# Minibinder recognition of an SRPBCC domain-containing protein

The target is an SRPBCC domain-containing protein from Verrucomicrobiaceae.

Target sequence: MMPTATTNELQTPDNATLVLRRVLNAPQELAYEVWTSAEHTKLWMQPEPGMKIPFAIMDVRVGGKFRIQMQNPDGEYFTAAGVFQEVKPPEKLVYTWDWEKDGSGEEFGETEGKETLITVEFIKRGDRTEMIFTHTRFATVESRDNHARGWGRIIDGLARFLEKK

Starting minibinder: MPKEYEELVEMLPEEIREKYRQAEGDPDSYEKLFREYSGNGDNFDIGWLAIQAFRFLQDGKYELFERAKKRLERALAER

A model of the two together, with the target as the first chain:
Amino acid sequence: MMPTATTNELQTPDNATLVLRRVLNAPQELAYEVWTSAEHTKLWMQPEPGMKIPFAIMDVRVGGKFRIQMQNPDGEYFTAAGVFQEVKPPEKLVYTWDWEKDGSGEEFGETEGKETLITVEFIKRGDRTEMIFTHTRFATVESRDNHARGWGRIIDGLARFLEKK
Amino acid sequence: MPKEYEELVEMLPEEIREKYRQAEGDPDSYEKLFREYSGNGDNFDIGWLAIQAFRFLQDGKYELFERAKKRLERALAER
Repeated sequence: MMPTATTNELQTPDNATLVLRRVLNAPQELAYEVWTSAEHTKLWMQPEPGMKIPFAIMDVRVGGKFRIQMQNPDGEYFTAAGVFQEVKPPEKLVYTWDWEKDGSGEEFGETEGKETLITVEFIKRGDRTEMIFTHTRFATVESRDNHARGWGRIIDGLARFLEKK
Repeated sequence: MPKEYEELVEMLPEEIREKYRQAEGDPDSYEKLFREYSGNGDNFDIGWLAIQAFRFLQDGKYELFERAKKRLERALAER
């Protein structure tokens, strides 16, 4: 019997890793498309209450880069940056993840000089999709746990957006 | 048309300069042009820095604009 996850299920298999599982009420291809649509991230992606996504860009191919710009309510900018390592539509992505403080594209603020790694899997479950989000290589448990909360909010936003179609 | 706006346009690679000049401060047009330009791999860093400079200028974030512009100049000089 497979578990049905109508909310996020969080696991922390080691100090450097978080895993979030979510059943999405959408076909696999649509879930993948929305996750990889940089133009529409401001419509659904919200890591924290009051945070905005002024701009995002993604070159979704092996070796392609992405930038997701975020702005706190106090106006400070943070940009997530990385490189796609594996792209298998509609079912799997692997990409690096790091932070820049000022949105300039040249400096990273929280990773202690180490990139983290994200694996996203979209598994077909009939007309629905099981999403497995794995983020690893965190330098500290505190950073991992902060990211788990942010990713949880982001995945909740994705689930709501997919249901409004 | 602010002088800073014309400076940014003149810095851009020639193949995209006229399209940006014609967009003249329309944020939706700039975002579309940068998405098209930045998706070509080798152009990513130039495209990202350019859109940041334009958006910071439009938003009156002049210190951030100057930093983005300087980095854009450096990136263009090194390609």

Every structure and binding outcome described here was computed, not measured.

## Helices 3 and 4 against the target's strands

Trial 1, Arg35Lys + Leu49Ile, left predicted binding about level with the parent, the best design so far, which was retained. Binder Arg35 had hydrogen-bonded to the backbone of target Ala56, whereas lysine lay against target Ile57, perhaps an even trade. Position 49 only grazed the target with either side chain.

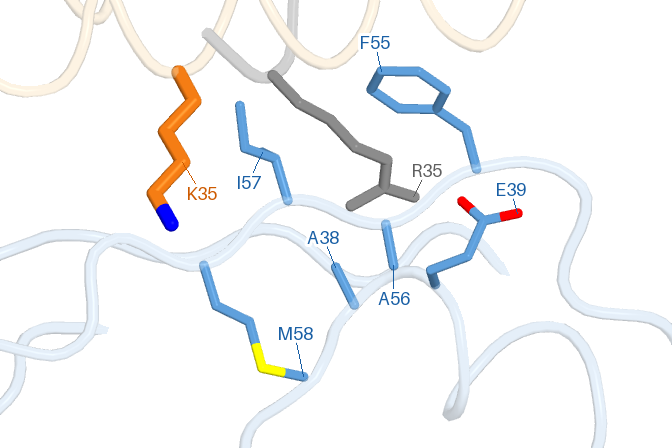
Arg35Lys near target Ala56 and Ile57, with the old side chain gray, the new one orange and target residues blue. Dashes in these pictures mark polar contacts in a single prediction; the text follows the consensus of the predictions, so the two can differ.

Trial 2, Arg35Asp + Phe44Ile, brought a large predicted loss. In the parent, binder Phe44 rested on target Ile57, Lys65, Phe66 and Arg67. The variant could not be placed reliably, so the damage could have come from losing that broad ring, reversing the charge at 35, or both.

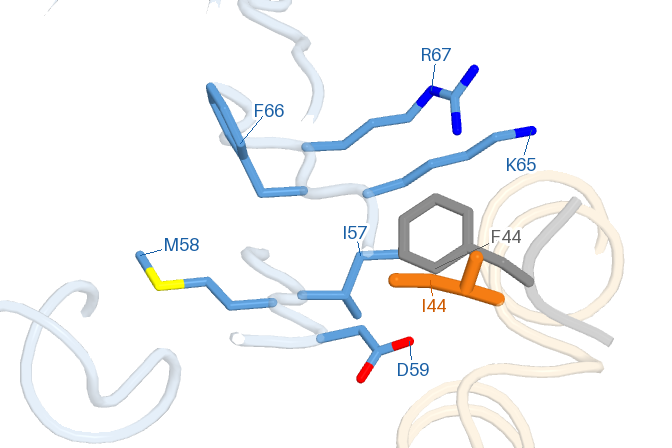
Phe44Ile beside target Ile57, Lys65, Phe66 and Arg67.

With Gly39His + Phe44Gln, trial 3 suffered a large predicted loss and yielded no dependable complex. Binder Gly39 had just brushed target Asp59. Histidine may have crowded that spot, while glutamine offered a polar amide in place of the ring.

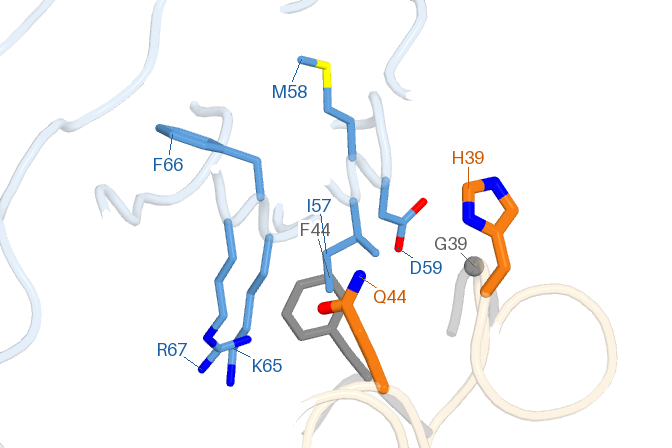
Gly39His + Phe44Gln near target Ile57, Asp59 and Lys65.

Phe44Gln + Arg71Lys gave a predicted loss in trial 4. Binder Gln44 touched target Lys65 and hydrogen-bonded to its backbone, but missed the ring's other partners. Binder Lys71 met target Phe108, giving up arginine's salt bridges to target Glu106 and Glu107. The milder outcome suggested that His39 had contributed to the previous loss.

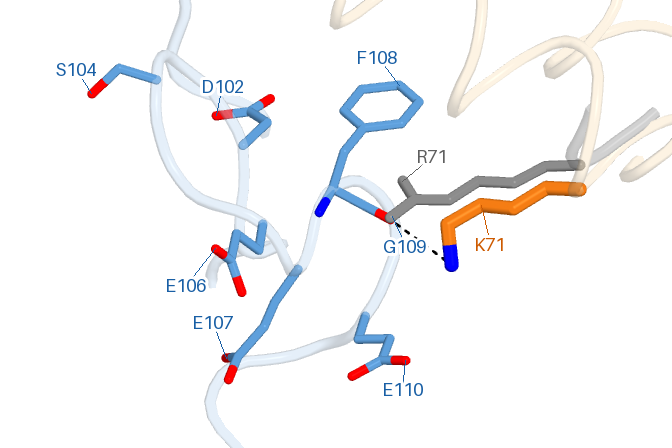
Arg71Lys near target Glu106, Glu107 and Phe108.

In trial 5, Asp45Ser + Gln52Ala produced a large predicted loss, leaving the binding mode uncertain. Binder Asp45 had formed salt bridges with target Lys65 and Arg67, and binder Gln52 a hydrogen bond with target Gln69. Either polar link might have been needed to position helix 4.

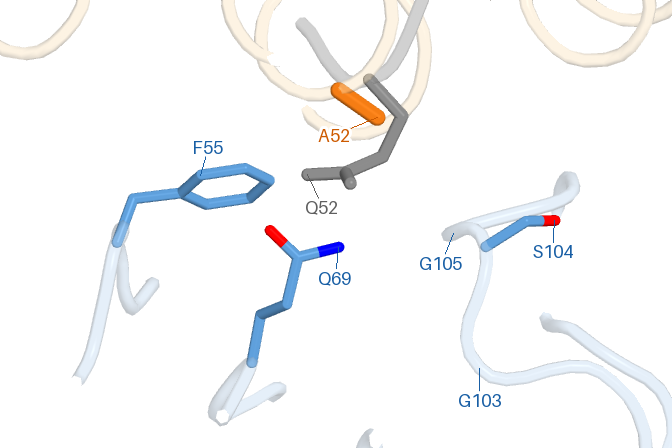
Gln52Ala near target Phe55 and Gln69.

## Helix 5 and the ends of helix 4

Trial 6, Lys61Glu + Leu64Ser, made little predicted difference and was not kept. Binder residue 61 skimmed target Tyr77 with either charge, while Ser64 gave up leucine's contact with that ring. This edge of the interface appeared tolerant.

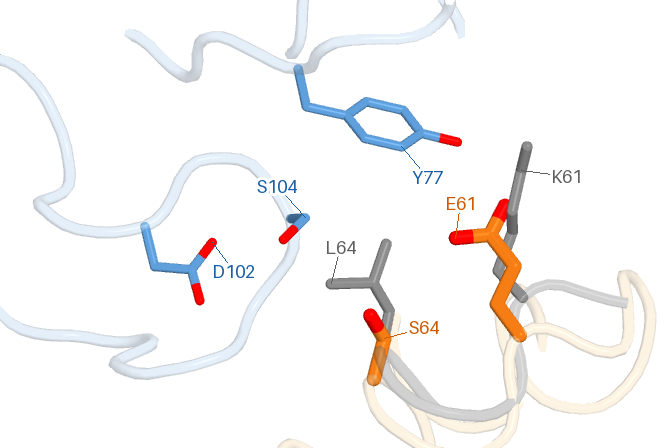
Lys61Glu + Leu64Ser near target Tyr77.

A large predicted loss followed Phe44Glu + Arg71Lys in trial 7, with no trustworthy placement of the binder. The variant differed from trial 4 only in having glutamate rather than glutamine at 44. A carboxylate probably suited the ring's largely nonpolar seat even less than an amide, despite the basic target residues nearby.

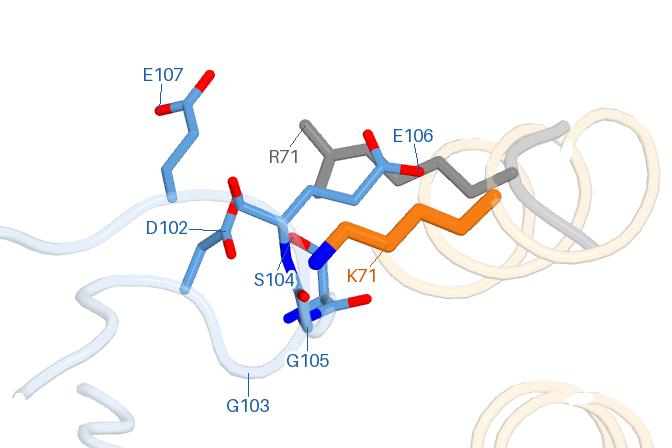
Arg71Lys, laid onto the parent's pose, near target Glu106 and Glu107.

Trial 8 tested Phe44Met + Lys61Asn and returned a predicted loss. Binder Met44 still reached target Ile57 and Lys65 but not Phe66 or Arg67, and Asn61 lost a faint contact with target Tyr77. Given the earlier tolerance at 61, the likelier cause was that a flexible chain covered less surface than a flat ring.

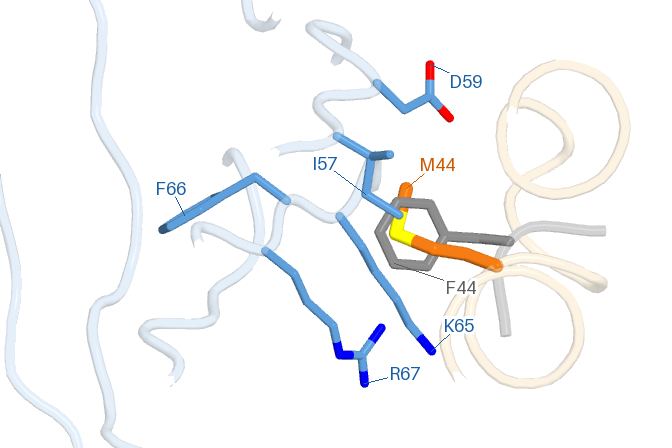
Phe44Met among target Ile57, Lys65, Phe66 and Arg67.

Asp59Glu + Arg71Trp, in trial 9, was predicted to be roughly neutral, and the parent stayed. The longer binder Glu59 hydrogen-bonded to target Tyr77. Binder Trp71 lay along target Glu106, Glu107 and Phe108 and bonded to the Glu106 backbone, perhaps merely compensating for arginine's salt bridges.

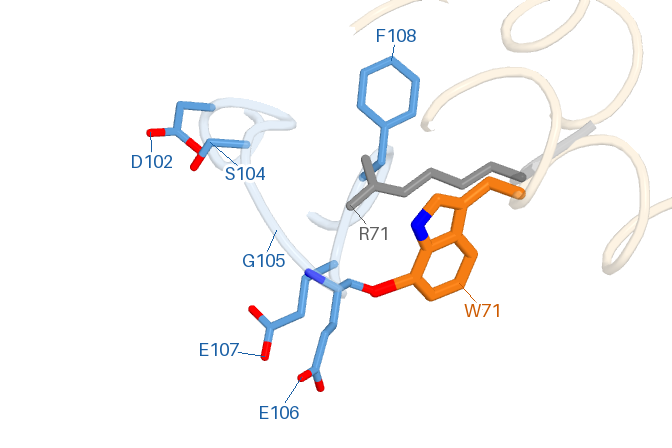
Arg71Trp beside target Glu106, Glu107 and Phe108.

## Around binder positions 35 and 55

Trial 10, Arg35Tyr + Arg55Phe, gave a predicted gain and became the parent. The arginines had hydrogen-bonded to the backbone of target Ala56 and Pro54, respectively. Now binder Tyr35 leaned on target Ile57, and binder Phe55 nestled against target Pro54, Phe55 and Tyr77. Binder Trp48 also reached target Gln69. Covering these nonpolar surfaces with rings plausibly outweighed the lost bonds, although neither mutation was tested alone.

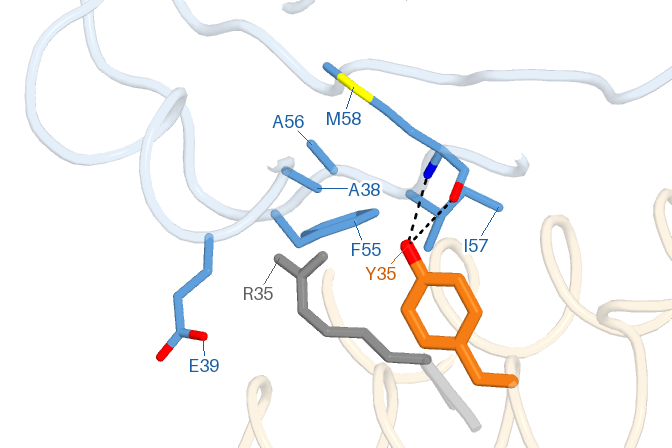
Arg35Tyr near target Ala38, Ala56 and Ile57.

Gly41Tyr + Phe56Val led to a large predicted loss in trial 11. Binder Tyr41 touched target Gly63, and Val56 still met target Tyr77, but neighboring binder Phe55 slipped away from target Pro54 and Tyr77. The smaller valine may have loosened the aromatic cluster, or replacing the flexible loop glycine may have shifted helix 4.

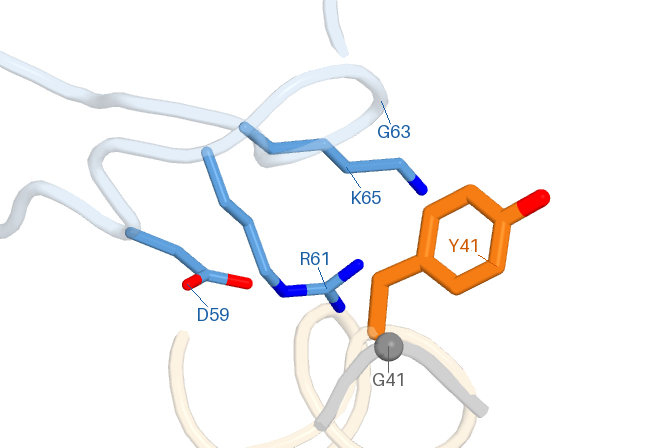
Gly41Tyr near target Arg61 and Gly63.

For Tyr35Gln + Asp45Asn, trial 12 showed a large predicted loss. Binder Gln35 made no lasting contact where tyrosine had covered target Ile57, and neutral Asn45 could not keep the salt bridge to target Lys65. As in trial 5, removing the charge at 45 accompanied a steep decline, though again alongside another mutation.

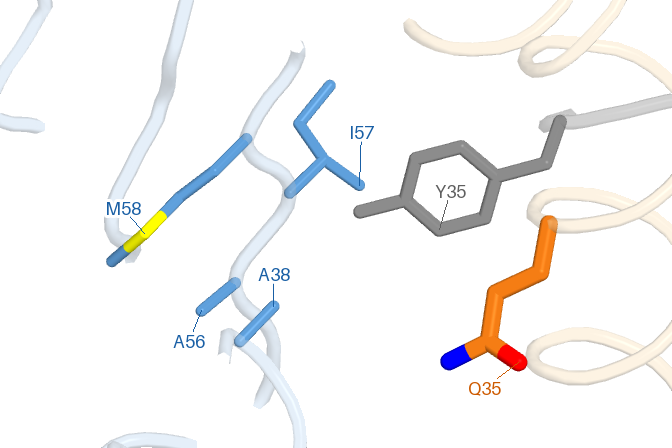
Tyr35Gln near target Ile57 and Met58.

Trial 13 introduced Lys3Glu + Leu49Tyr, a predicted gain that was carried forward. Binder residue 3 stayed clear of the target, and Tyr49 only brushed target Glu100, where leucine had made no stable contact. Binder Glu31 and Ile51 newly met target Ile57, hinting at subtle repositioning, but the mutated residues' own contacts did not explain the result.

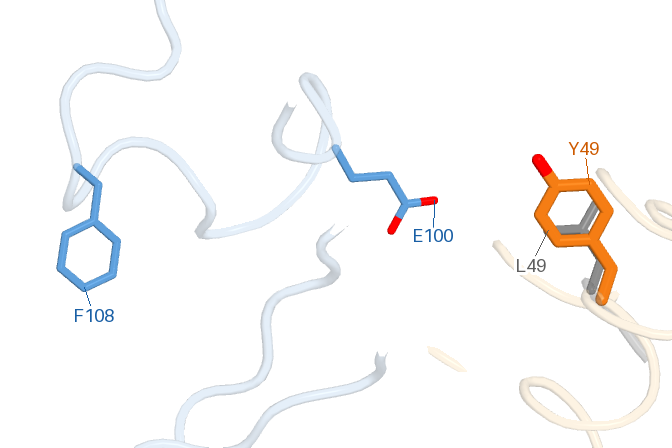
Leu49Tyr near target Glu100 and Phe108.

Asp28Gln + Phe55Leu incurred a predicted loss in trial 14. Binder Gln28 surrendered a salt bridge to target Lys42. Binder Leu55 kept contact with target Phe55 but not Pro54 or Tyr77, suggesting that leucine was too small to span the patch.

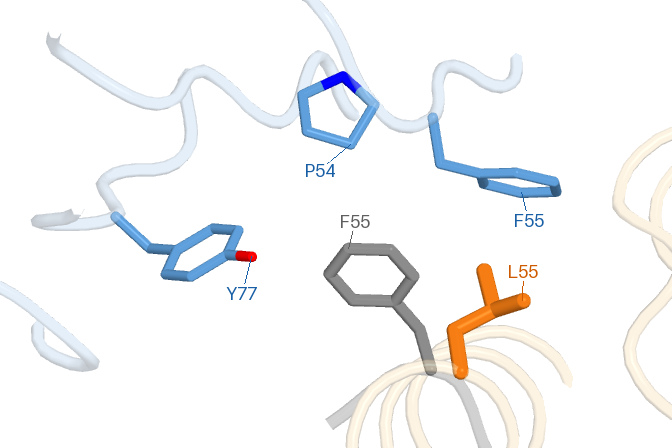
Phe55Leu facing target Pro54, Phe55 and Tyr77.

In trial 15, Tyr35Phe + Phe55Asp caused a large predicted loss. Neither new residue held on to the target. Binder Tyr35 had touched target Ile57 and hydrogen-bonded to the Met58 backbone, so its hydroxyl may have secured the ring. Aspartate at 55 presumably matched the nonpolar patch poorly, and new polar links elsewhere did not compensate.

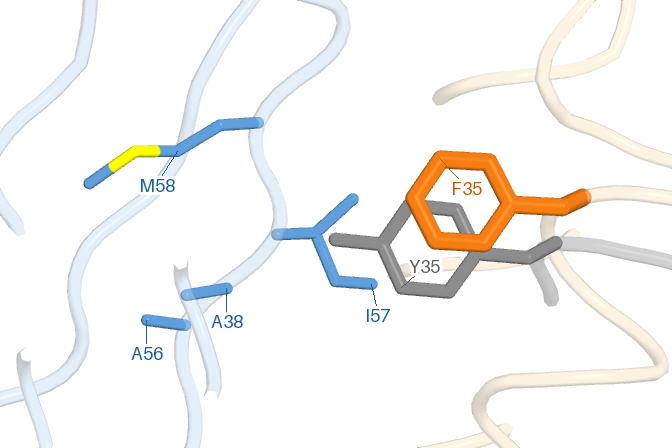
Tyr35Phe near target Ile57 and Met58.

## The flanks of the interface

Leu33Ile + Gly39Thr earned a predicted gain in trial 16 and became the parent. Binder residue 33 remained out of contact, while Thr39 settled against target Asp59, which glycine had not steadily reached. Binder Tyr35 added contact with target Ala38, and binder Ser38 with target Ile57, although binder Asp28 lost its salt bridge. Compact threonine may have filled a gap too tight for histidine, but Ile33 could also have adjusted the helix.

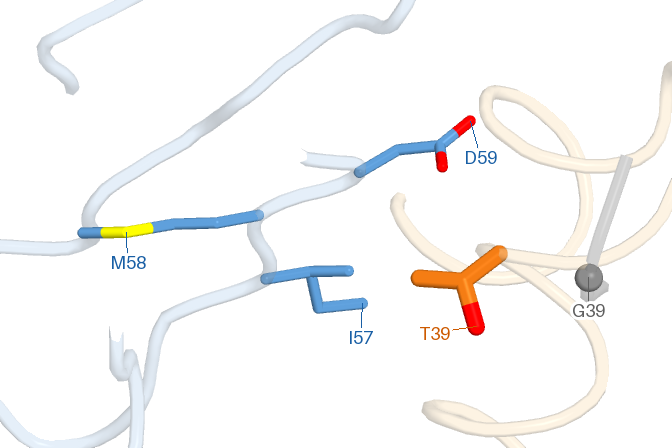
Gly39Thr near target Ile57, Met58 and Asp59.

Trial 17, Asn40Gln + Arg67Lys, left the prediction essentially unchanged and was not adopted. Binder residue 40 had no persistent target partner in either form. Binder Lys67 formed a salt bridge with target Asp102, which arginine had already touched, so either basic residue seemed adequate.

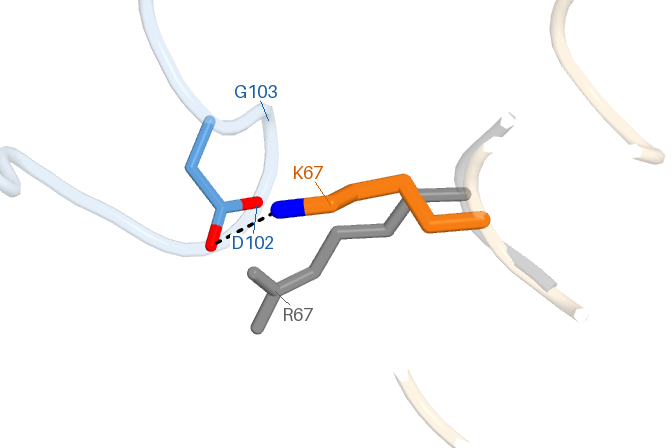
Arg67Lys near target Asp102 and Gly103.

## What the target wants from a binder

The best design came from trial 16 and carried Lys3Glu + Leu33Ile + Arg35Tyr + Gly39Thr + Leu49Tyr + Arg55Phe. It showed a large predicted gain over the start and a confidently modelled interface.

Final minibinder: MPEEYEELVEMLPEEIREKYRQAEGDPDSYEKIFYEYSTNGDNFDIGWYAIQAFFFLQDGKYELFERAKKRLERALAER

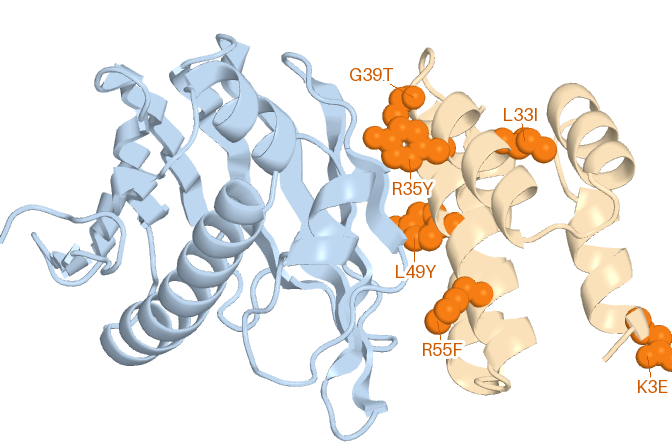
The final complex, with the target pale blue, the binder pale orange and side chains that differ from the start as orange spheres.

The predictions favored aromatic coverage of the target's strands. Binder Phe44 covered target Ile57 and Lys65 through Arg67, and binder Phe55 spanned target Pro54, Phe55 and Tyr77, with binder Phe56 alongside. Binder Trp48, never mutated, lay broadly across the center. Position 35 did best as tyrosine, combining packing with a bond to the target's Met58 backbone.

Around these rings, the models favored an acid at binder 45 for target Lys65 and Arg67, glutamine at 52 for target Gln69 and Thr79, and compact threonine at 39. Binder Glu31 paired with target Lys42. Positions 61, 64, 67 and 71 appeared more permissive.

Because mutations came in pairs, individual assignments remain inferences. With that reservation, the predictions argued against replacing Phe44, shrinking or charging the rings at 55 and 56, neutralizing Asp45, removing the Tyr35 hydroxyl, or adding bulky rings at 39 and 41.